Student: The target is the GAF domain of the Pseudomonas aeruginosa cyclic di-GMP phosphodiesterase PA2567: DEVFEEILAAATSYFQTPIALISILDHQRQWFRASIGLDIRQTPRRDSFCAYAILGKGVFEVADATLDPRFRDNPYVQGEPRIRFYAGAPLATAEGLNLGSLCVIDREPRGPLAERDVAMLEHFARLVMA

The starting antibody Fv, numbered sequentially along each chain, is: VH: QVQLQESGPGLVKPSETLSLTCTVSGFSLTSGFWHWVRQAPGKGLEWLGVIDDSGLTHYNTPFTSRLTISVDTSKNQFSLKLSSVTAADTAVYYCARSAFNVFVHWGQGTLVTVSS VL: EIVLTQSPDFQSVTPKEKVTITCRASQSVFYMLHWYQQKPDQSPKLLIKHASLLASGIPSRFSGSGSGTDFTLTINSLEAEDAATYYCQQGFTLQRTFGQGTKLEIK

Predicted starting complex, target first:
Amino acid sequence: DEVFEEILAAATSYFQTPIALISILDHQRQWFRASIGLDIRQTPRRDSFCAYAILGKGVFEVADATLDPRFRDNPYVQGEPRIRFYAGAPLATAEGLNLGSLCVIDREPRGPLAERDVAMLEHFARLVMA
Amino acid sequence: QVQLQESGPGLVKPSETLSLTCTVSGFSLTSGFWHWVRQAPGKGLEWLGVIDDSGLTHYNTPFTSRLTISVDTSKNQFSLKLSSVTAADTAVYYCARSAFNVFVHWGQGTLVTVSS
Amino acid sequence: EIVLTQSPDFQSVTPKEKVTITCRASQSVFYMLHWYQQKPDQSPKLLIKHASLLASGIPSRFSGSGSGTDFTLTINSLEAEDAATYYCQQGFTLQRTFGQGTKLEIK
């Protein structure tokens, strides 16, 4: 847990976001294996951004959740923490199975991450899996 | 409606262990972050530590060698043990619940005096 | 550890005046700065969460502002019942910290 907390602290500092999470999905839930900036341990899977982040191999980004039909009515967008920006890198096993994501979240919208920033988020995700 | 209530001895001798229990009603311990905060007479609030529903703890740095926070989910209670107490540990002790990084529920507090 | 420094430590105030209390964090806590009111022999009571969001049941004369490292609690048109000690608290890190408190008394 201390290693994960250090990785999340580094992520919030690098991206200057108030929230960073290591989330794990099962068939009904999103579990926060570690978090900074958010005192919640789990949500229903249906309320997660992470469920979309695990569908591909690259970083999943939402520039402004209030403008995205998938998320604009989400309880964490309409209520606390009032998510606007999300970027999540999948946490992939050696076998290629995506267990969840390492993500950064902001209450302010953001444009797309630059290539170096995408690479950094992917690097943090690899550190979590090591 | 969530309620937190502290209980335990109000007097503890120096060098002994201060032990308190927080009984939670109206909410399950399995969904939250549960804290101890204290306040010495005439002084400010001091955060002691937190425990989550998985039993993971984080303690304020000066207390890491003396403080133990634990949960008993069957009784919906969480507890504080502070070892090797001195007069400096005399304080009102509060239990509290946090949500979205905010202390949203507080117990009414219990005074613990450390004296011979 | 994130240190929160409040100003002033103490203020004697007249009813109906506007009162301003500040809280400065030693590093950015983003919006995760909260204000509590504590009257003698009572538990702290949440006033403002997330820098500027008024808690349920709190009169509108209370307001909060700021982000990052500099935060302000304002009481517009102070009332006698507002005599209390006020604390800021950061929730960004797991190691929560409080400011040292600001005591308001009525003249």
């Amino acid at each position: 847990d201390e290693v994960f907390e250090e990785i999340l602290a580094a992520a919030t500092s690098y991206f200057q976001t108030p929230i960073a999470l290591i989330s794990i999905l099962d068939h009904q839930r999103q579990w926060f294996r570690a978090s900074i900036g958010l005192d919640i341990r789990q949500t229903p899977r249906r309320d997660s951004f992470c469920a979309y982040a695990i569908l591909g191999k690259g970083v999943f980004e939402v520039a402004d959740a209030t403008l995205d039909p998938r998320f604009r009515d989400n309880p964490y967008v309409q209520g606390e923490p009032r998510i606007r920006f999300y970027a999540g890198a999948p946490l992939a096993t050696a076998e290629g199975l995506n267990l969840g994501s390492l993500c950064v979240i902001d209450r302010e919208p953001r444009g797309p991450l630059a290539e170096r920033d995408v690479a950094m988020l992917e690097h943090f995700a690899r550190l979590v899996m090591a | 409606q969530v309620q937190l209530q502290e209980s335990g001895p109000g007097l503890v001798k120096p060098s002994e262990t201060l032990s308190l229990t927080c009984t939670v009603s109206g909410f399950s311990l399995t969904s939250g972050f549960w804290h101890w905060v204290r306040q010495a007479p005439g002084k400010g609030l001091e955060w002691l530590g937190v425990i989550d529903d998985s039993g993971l703890t984080h303690y304020n740095t000066p207390f890491t060698s003396r403080l133990t926070i634990s949960v008993d989910t069957s009784k919906n209670q969480f507890s504080l043990k502070l070892s090797s107490v001195t007069a400096a540990d005399t304080a009102v002790y509060y239990c509290a619940r946090s949500a979205f990084n905010v202390f949203v529920h507080w117990g009414q507090g219990t005074l613990v005096t450390v004296s011979s | 550890e994130i240190v929160l420094t409040q100003s002033p430590d103490f203020q004697s105030v007249t009813p109906k005046e506007k009162v301003t209390i500040t809280c400065r964090a030693s590093q950015s806590v983003f919006y995760m700065l909260h204000w509590y009111q504590q009257k003698p022999d009572q538990s702290p009571k949440l006033l403002i969460k997330h820098a500027s969001l008024l808690a349920s049941g709190i009169p509108s004369r209370f307001s909060g502002s700021g982000s990052g490292t500099d935060f302000t609690l304002t009481i517009n048109s102070l009332e006698a019942e507002d005599a209390a000690t006020y604390y800021c608290q950061q929730g960004f890190t797991l190691q929560r910290t409080f400011g040292q408190g600001t005591k308001l008394e009525i003249k």

Tutor: All structures are predicted, and each effect comes from comparing computed interfaces rather than from measurement.

Student: What does heavy-chain His58Lys do? The histidine has no steady target contact.

Tutor: It is predicted to stabilize the complex, and this design becomes the parent sequence. The lysine forms a salt bridge with target Glu5, the likely source of the gain.

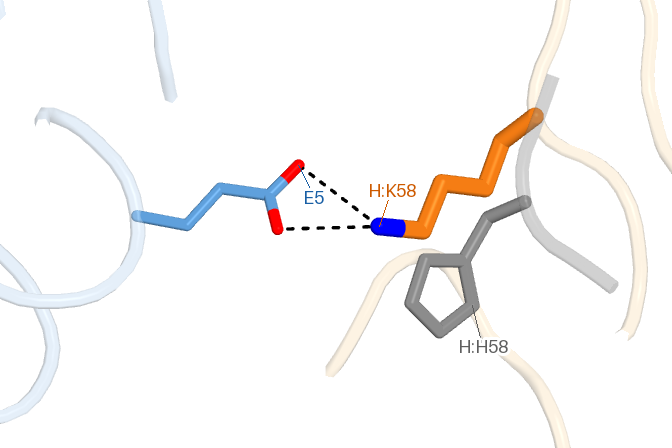
Heavy-chain His58Lys beside target Glu5, with the old side chain gray, the new one orange and the target blue. The close-ups each come from a single predicted structure, whose polar contacts are dashed; the description keeps to bonds found in a majority of the models.

Student: And heavy-chain Phe33Trp with Phe100Trp? The first phenylalanine touches target Asp39 and Ile40, the second Leu38, Asp39, Ile40 and Glu80.

Tutor: The pair is computed to be neutral, so the parent sequence stays. Heavy-chain Trp33 hydrogen-bonds to the target's Asp39 backbone and Trp100 reaches target Pro81, without evident net benefit.

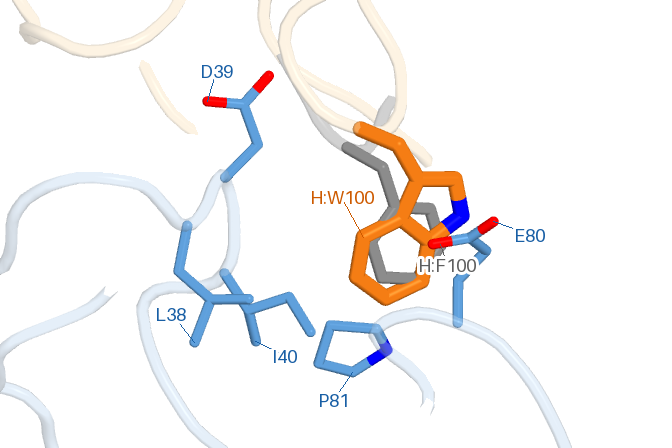
Heavy-chain Phe100Trp near target Leu38, Ile40, Glu80 and Pro81.

Student: What about heavy-chain Ser54Gln with light-chain Phe30Thr? The serine hydrogen-bonds to target Arg41, and the phenylalanine covers target Gln16, Thr17 and Pro18.

Tutor: The calculation strongly disfavors them and yields no reliable binding arrangement. Losing the ring's packing, the hydrogen bond or both could be responsible.

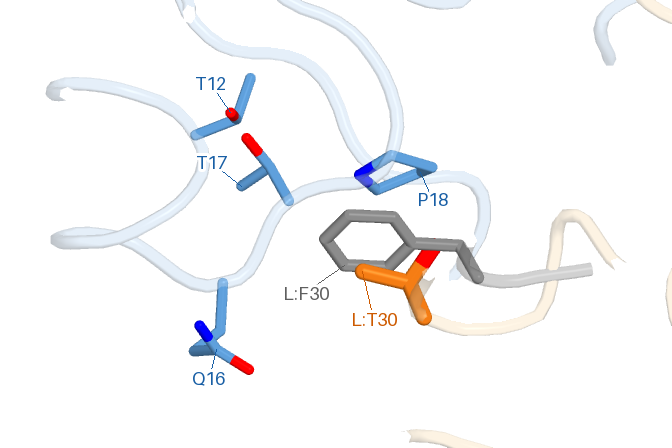
Light-chain Phe30Thr near target Gln16, Thr17 and Pro18.

Student: How do heavy-chain Phe33His and light-chain Met32Thr fare? The phenylalanine rests on target Asp39 and Ile40, the methionine on target Pro18 and Gly37.

Tutor: They are predicted to destabilize the complex greatly, leaving the antibody's placement uncertain. Both side chains become smaller and more polar, which may weaken packing.

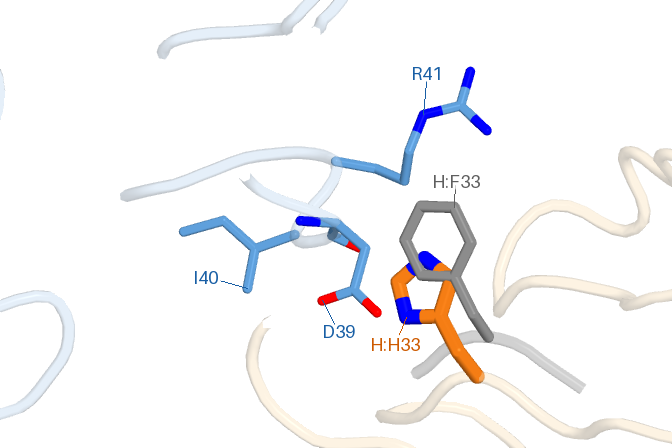
Heavy-chain Phe33His near target Asp39, Ile40 and Arg41.

Student: And heavy-chain Thr30Glu with light-chain Leu94Lys? Neither original residue consistently touches the target.

Tutor: This design is slightly favored by the calculation and becomes the parent sequence. The glutamate makes no steady contact, while the lysine grazes target Glu5 and Ser35, perhaps adding weak charge attraction.

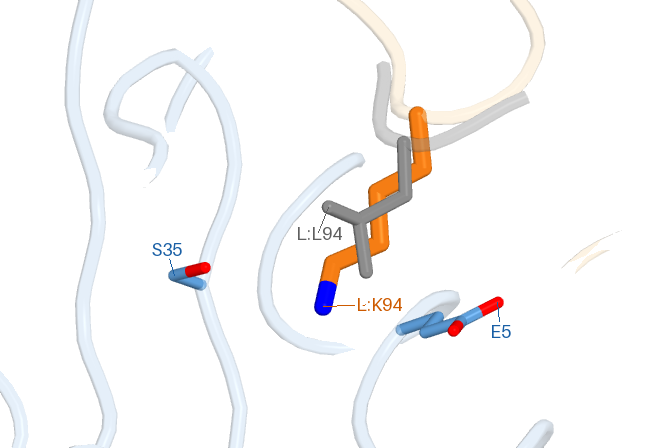
Light-chain Leu94Lys near target Glu5 and Ser35.

Student: What of light-chain Met32Glu with Gln95Arg? The methionine lies against target Pro18 and Gly37; the glutamine has no regular partner.

Tutor: Predicted stability hardly changes, and neither is kept. The glutamate only brushes target Gly37 and Arg107, and the arginine finds no partner. New polar contacts from heavy-chain Lys58 and Asn101 may offset packing lost by light-chain Tyr31 and heavy-chain Phe100.

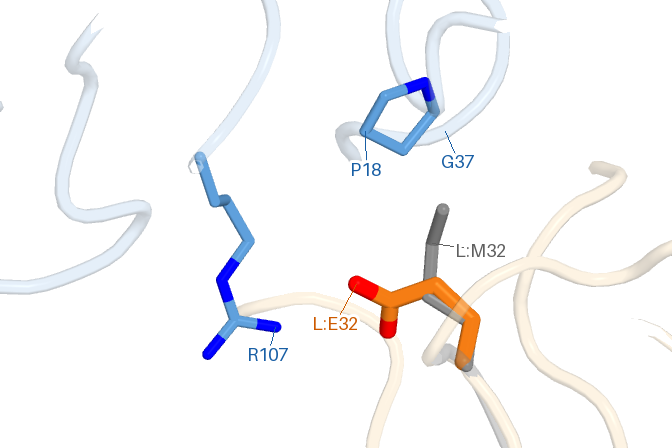
Light-chain Met32Glu near target Pro18, Gly37 and Arg107.

Student: Suppose heavy-chain Phe100Trp comes with light-chain Leu53Glu? The phenylalanine ring meets target Leu38, Ile40 and Glu80; the leucine makes no lasting contact.

Tutor: That is computed to be slightly favorable, and both enter the parent sequence. The larger ring also reaches target Tyr76 and Pro81, possibly outweighing repulsion between the new glutamate and target Glu80, though neither substitution is tested alone.

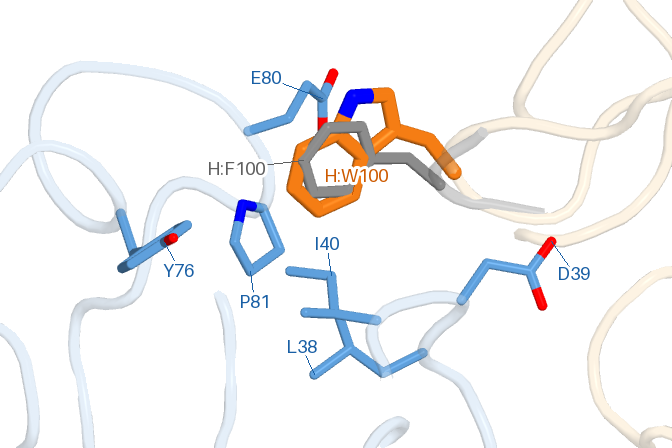
Heavy-chain Phe100Trp near target Leu38, Ile40, Tyr76, Glu80 and Pro81.

Student: And heavy-chain Trp100Tyr with light-chain Phe30Ser? The tryptophan occupies that patch, and the phenylalanine covers target Gln16 through Pro18.

Tutor: A large destabilization is predicted, with no dependable docking. Both side chains shrink, so packing probably suffers, but their shares cannot be separated.

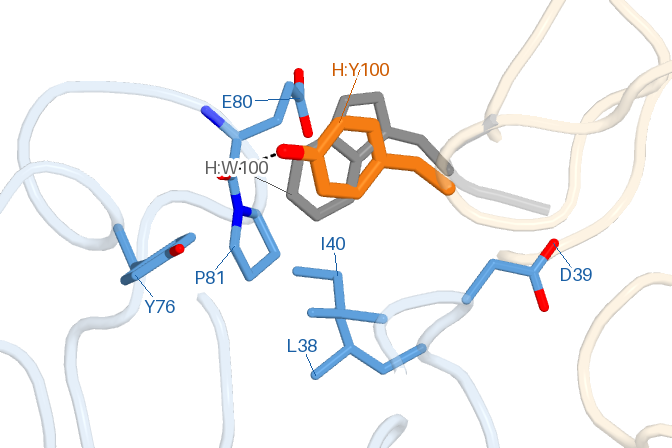
Heavy-chain Trp100Tyr near target Leu38, Ile40, Tyr76 and Pro81.

Student: What about heavy-chain Lys58Phe with Asn101Leu? The lysine pairs with target Glu5, and the asparagine's backbone hydrogen-bonds to target Asp39.

Tutor: They are computed to be unfavorable. Leucine keeps the backbone bond and lies along target Gly37 through Asp39, but the salt bridge disappears, and light-chain Phe92 loses contacts with target Thr12 and Gly37. Either loss could matter.

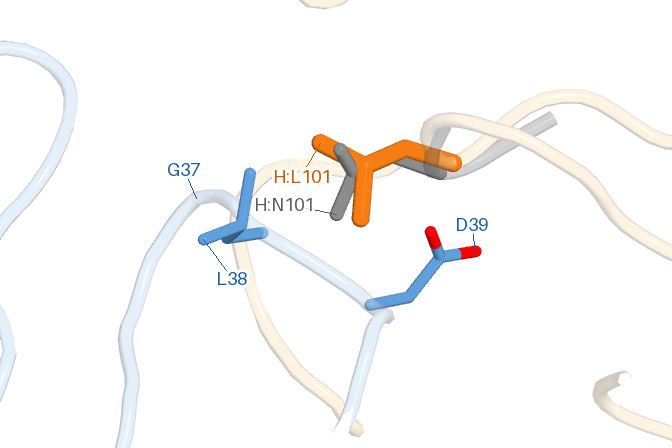
Heavy-chain Asn101Leu near target Gly37, Leu38 and Asp39.

Student: And heavy-chain Lys58Tyr with Ser98His? These replace the same lysine and a serine that hydrogen-bonds to target Asp39.

Tutor: The calculation disfavors this design. Histidine still bonds to target Asp39, but tyrosine cannot form the salt bridge. Heavy-chain Phe33 and Trp100 also lose some packing, possibly through crowding by the histidine.

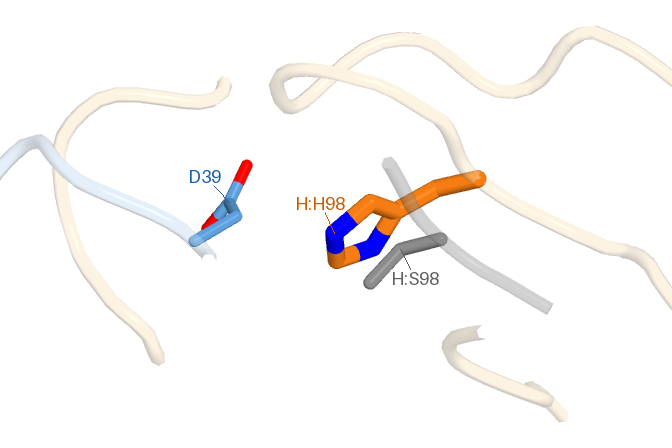
Heavy-chain Ser98His near target Asp39.

Student: What does heavy-chain Asn101Lys do alone? The asparagine bonds through its backbone to target Asp39.

Tutor: It is predicted to destabilize the complex severely, and no trustworthy arrangement emerges. Despite the nearby negative charge, a long, charged side chain may be hard to accommodate against this loop.

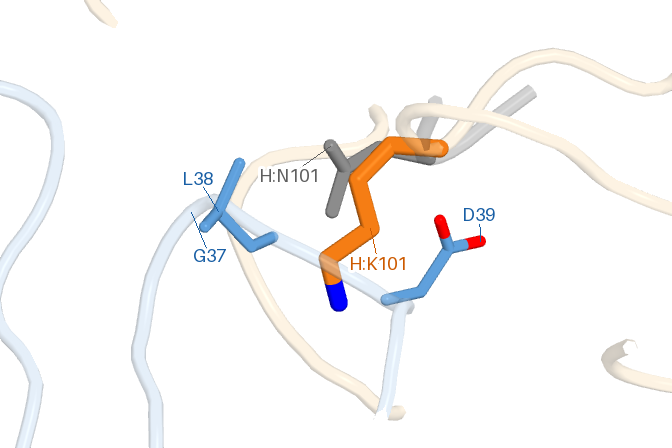
Heavy-chain Asn101Lys near target Gly37, Leu38 and Asp39.

Student: How about heavy-chain Asp53Gln with light-chain Tyr31Glu? The aspartate skims target Arg41; the tyrosine leans on target Pro18 and Arg107.

Tutor: The computed effect is about neutral, so the parent sequence stands. The glutamine has no steady contact. The glutamate still touches target Pro18 and forms a salt bridge with Arg107, perhaps offset by repulsion from target Asp106 and loss of the heavy-chain Lys58 bridge.

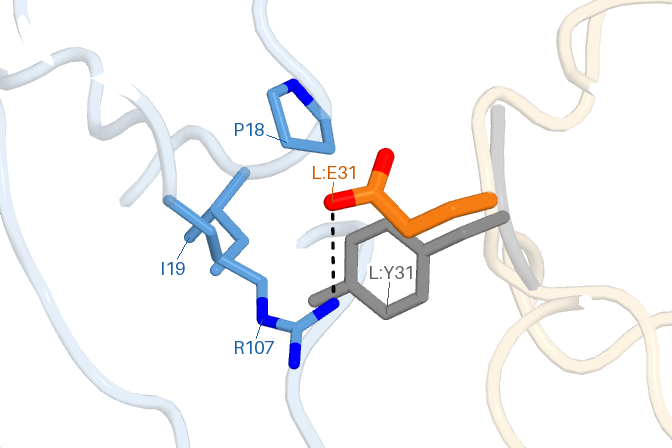
Light-chain Tyr31Glu near target Pro18, Ile19 and Arg107.

Student: And light-chain Phe30Asn alone, replacing the ring over target Gln16, Thr17 and Pro18?

Tutor: It is computed to be highly unfavorable. Asparagine touches target Pro18 and hydrogen-bonds to the Gln16 and Thr17 backbone, while heavy-chain Trp100 shifts off target Ile40 and Tyr76. Polar bonds apparently cannot replace the ring's broad surface, which also fits the threonine and serine designs.

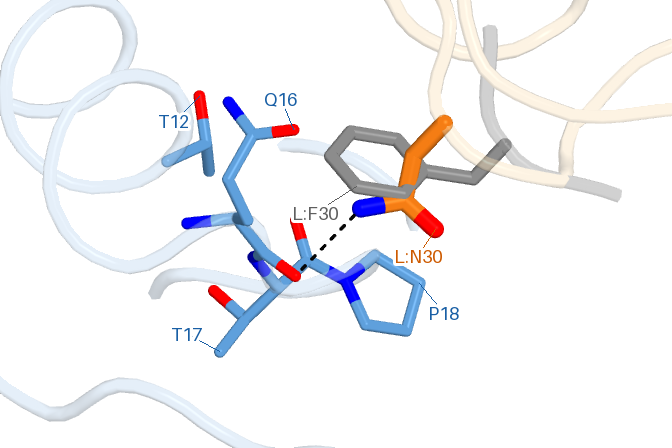
Light-chain Phe30Asn near target Gln16, Thr17 and Pro18.

Student: What about heavy-chain Phe33Trp with light-chain Met32Leu? The phenylalanine contacts target Asp39 and Ile40, the methionine target Pro18 and Gly37.

Tutor: Together they are predicted to stabilize the complex, and both are kept. Heavy-chain Trp33 and Asn101 gain hydrogen bonds to the target's Asp39 backbone, heavy-chain Ser98 loses its bond, and the leucine touches only target Gly37. The new bonds may help, but this tryptophan also appears in a neutral pair, so the credit is uncertain.

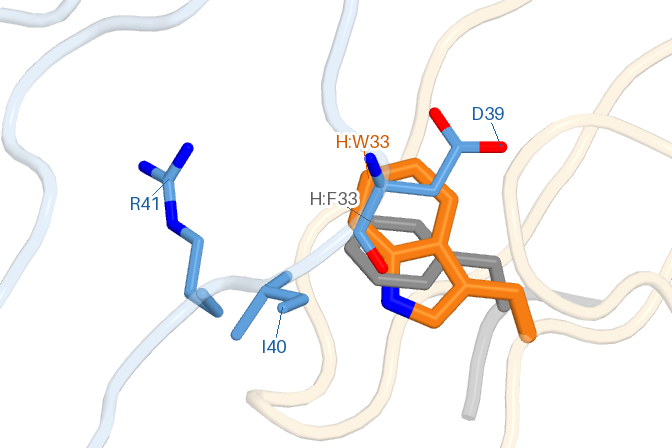
Heavy-chain Phe33Trp near target Asp39, Ile40 and Arg41.

Student: Which design is best overall?

Tutor: That one, which the calculation strongly favors over the start. It carries heavy-chain Thr30Glu, Phe33Trp, His58Lys and Phe100Trp, plus light-chain Met32Leu, Leu53Glu and Leu94Lys: VH: QVQLQESGPGLVKPSETLSLTCTVSGFSLESGWWHWVRQAPGKGLEWLGVIDDSGLTKYNTPFTSRLTISVDTSKNQFSLKLSSVTAADTAVYYCARSAWNVFVHWGQGTLVTVSS VL: EIVLTQSPDFQSVTPKEKVTITCRASQSVFYLLHWYQQKPDQSPKLLIKHASELASGIPSRFSGSGSGTDFTLTINSLEAEDAATYYCQQGFTKQRTFGQGTKLEIK

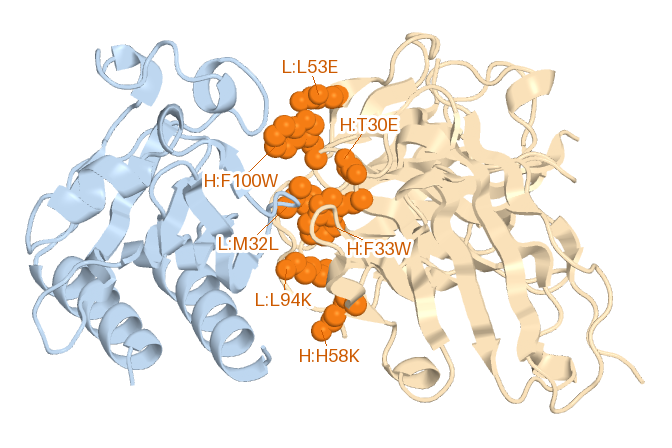
The final complex, with the target pale blue, the binder pale orange and the substituted side chains as orange spheres.

Student: So what does this target want from a binder?

Tutor: The predictions favor large aromatic side chains against its loops. Light-chain Phe30, Tyr31 and Phe92 gather around target Pro18, heavy-chain Trp100 spans target Leu38, Ile40, Tyr76 and Pro81, and heavy-chain Trp33 meets target Asp39.

They also favor complementary charges, most clearly heavy-chain Lys58 facing target Glu5. In the final model, heavy-chain Asp52 pairs with target Arg41, light-chain Arg96 with target Asp39, and light-chain Glu53 with target Arg82 and Arg107, though none is tested separately.

They disfavor small polar residues at light-chain 30 and lysine in place of the compact, hydrogen-bonding asparagine at heavy-chain 101. On evidence from paired substitutions only, they also disfavor aromatics at heavy-chain 58, and smaller polar residues at heavy-chain 33 and light-chain 32 together.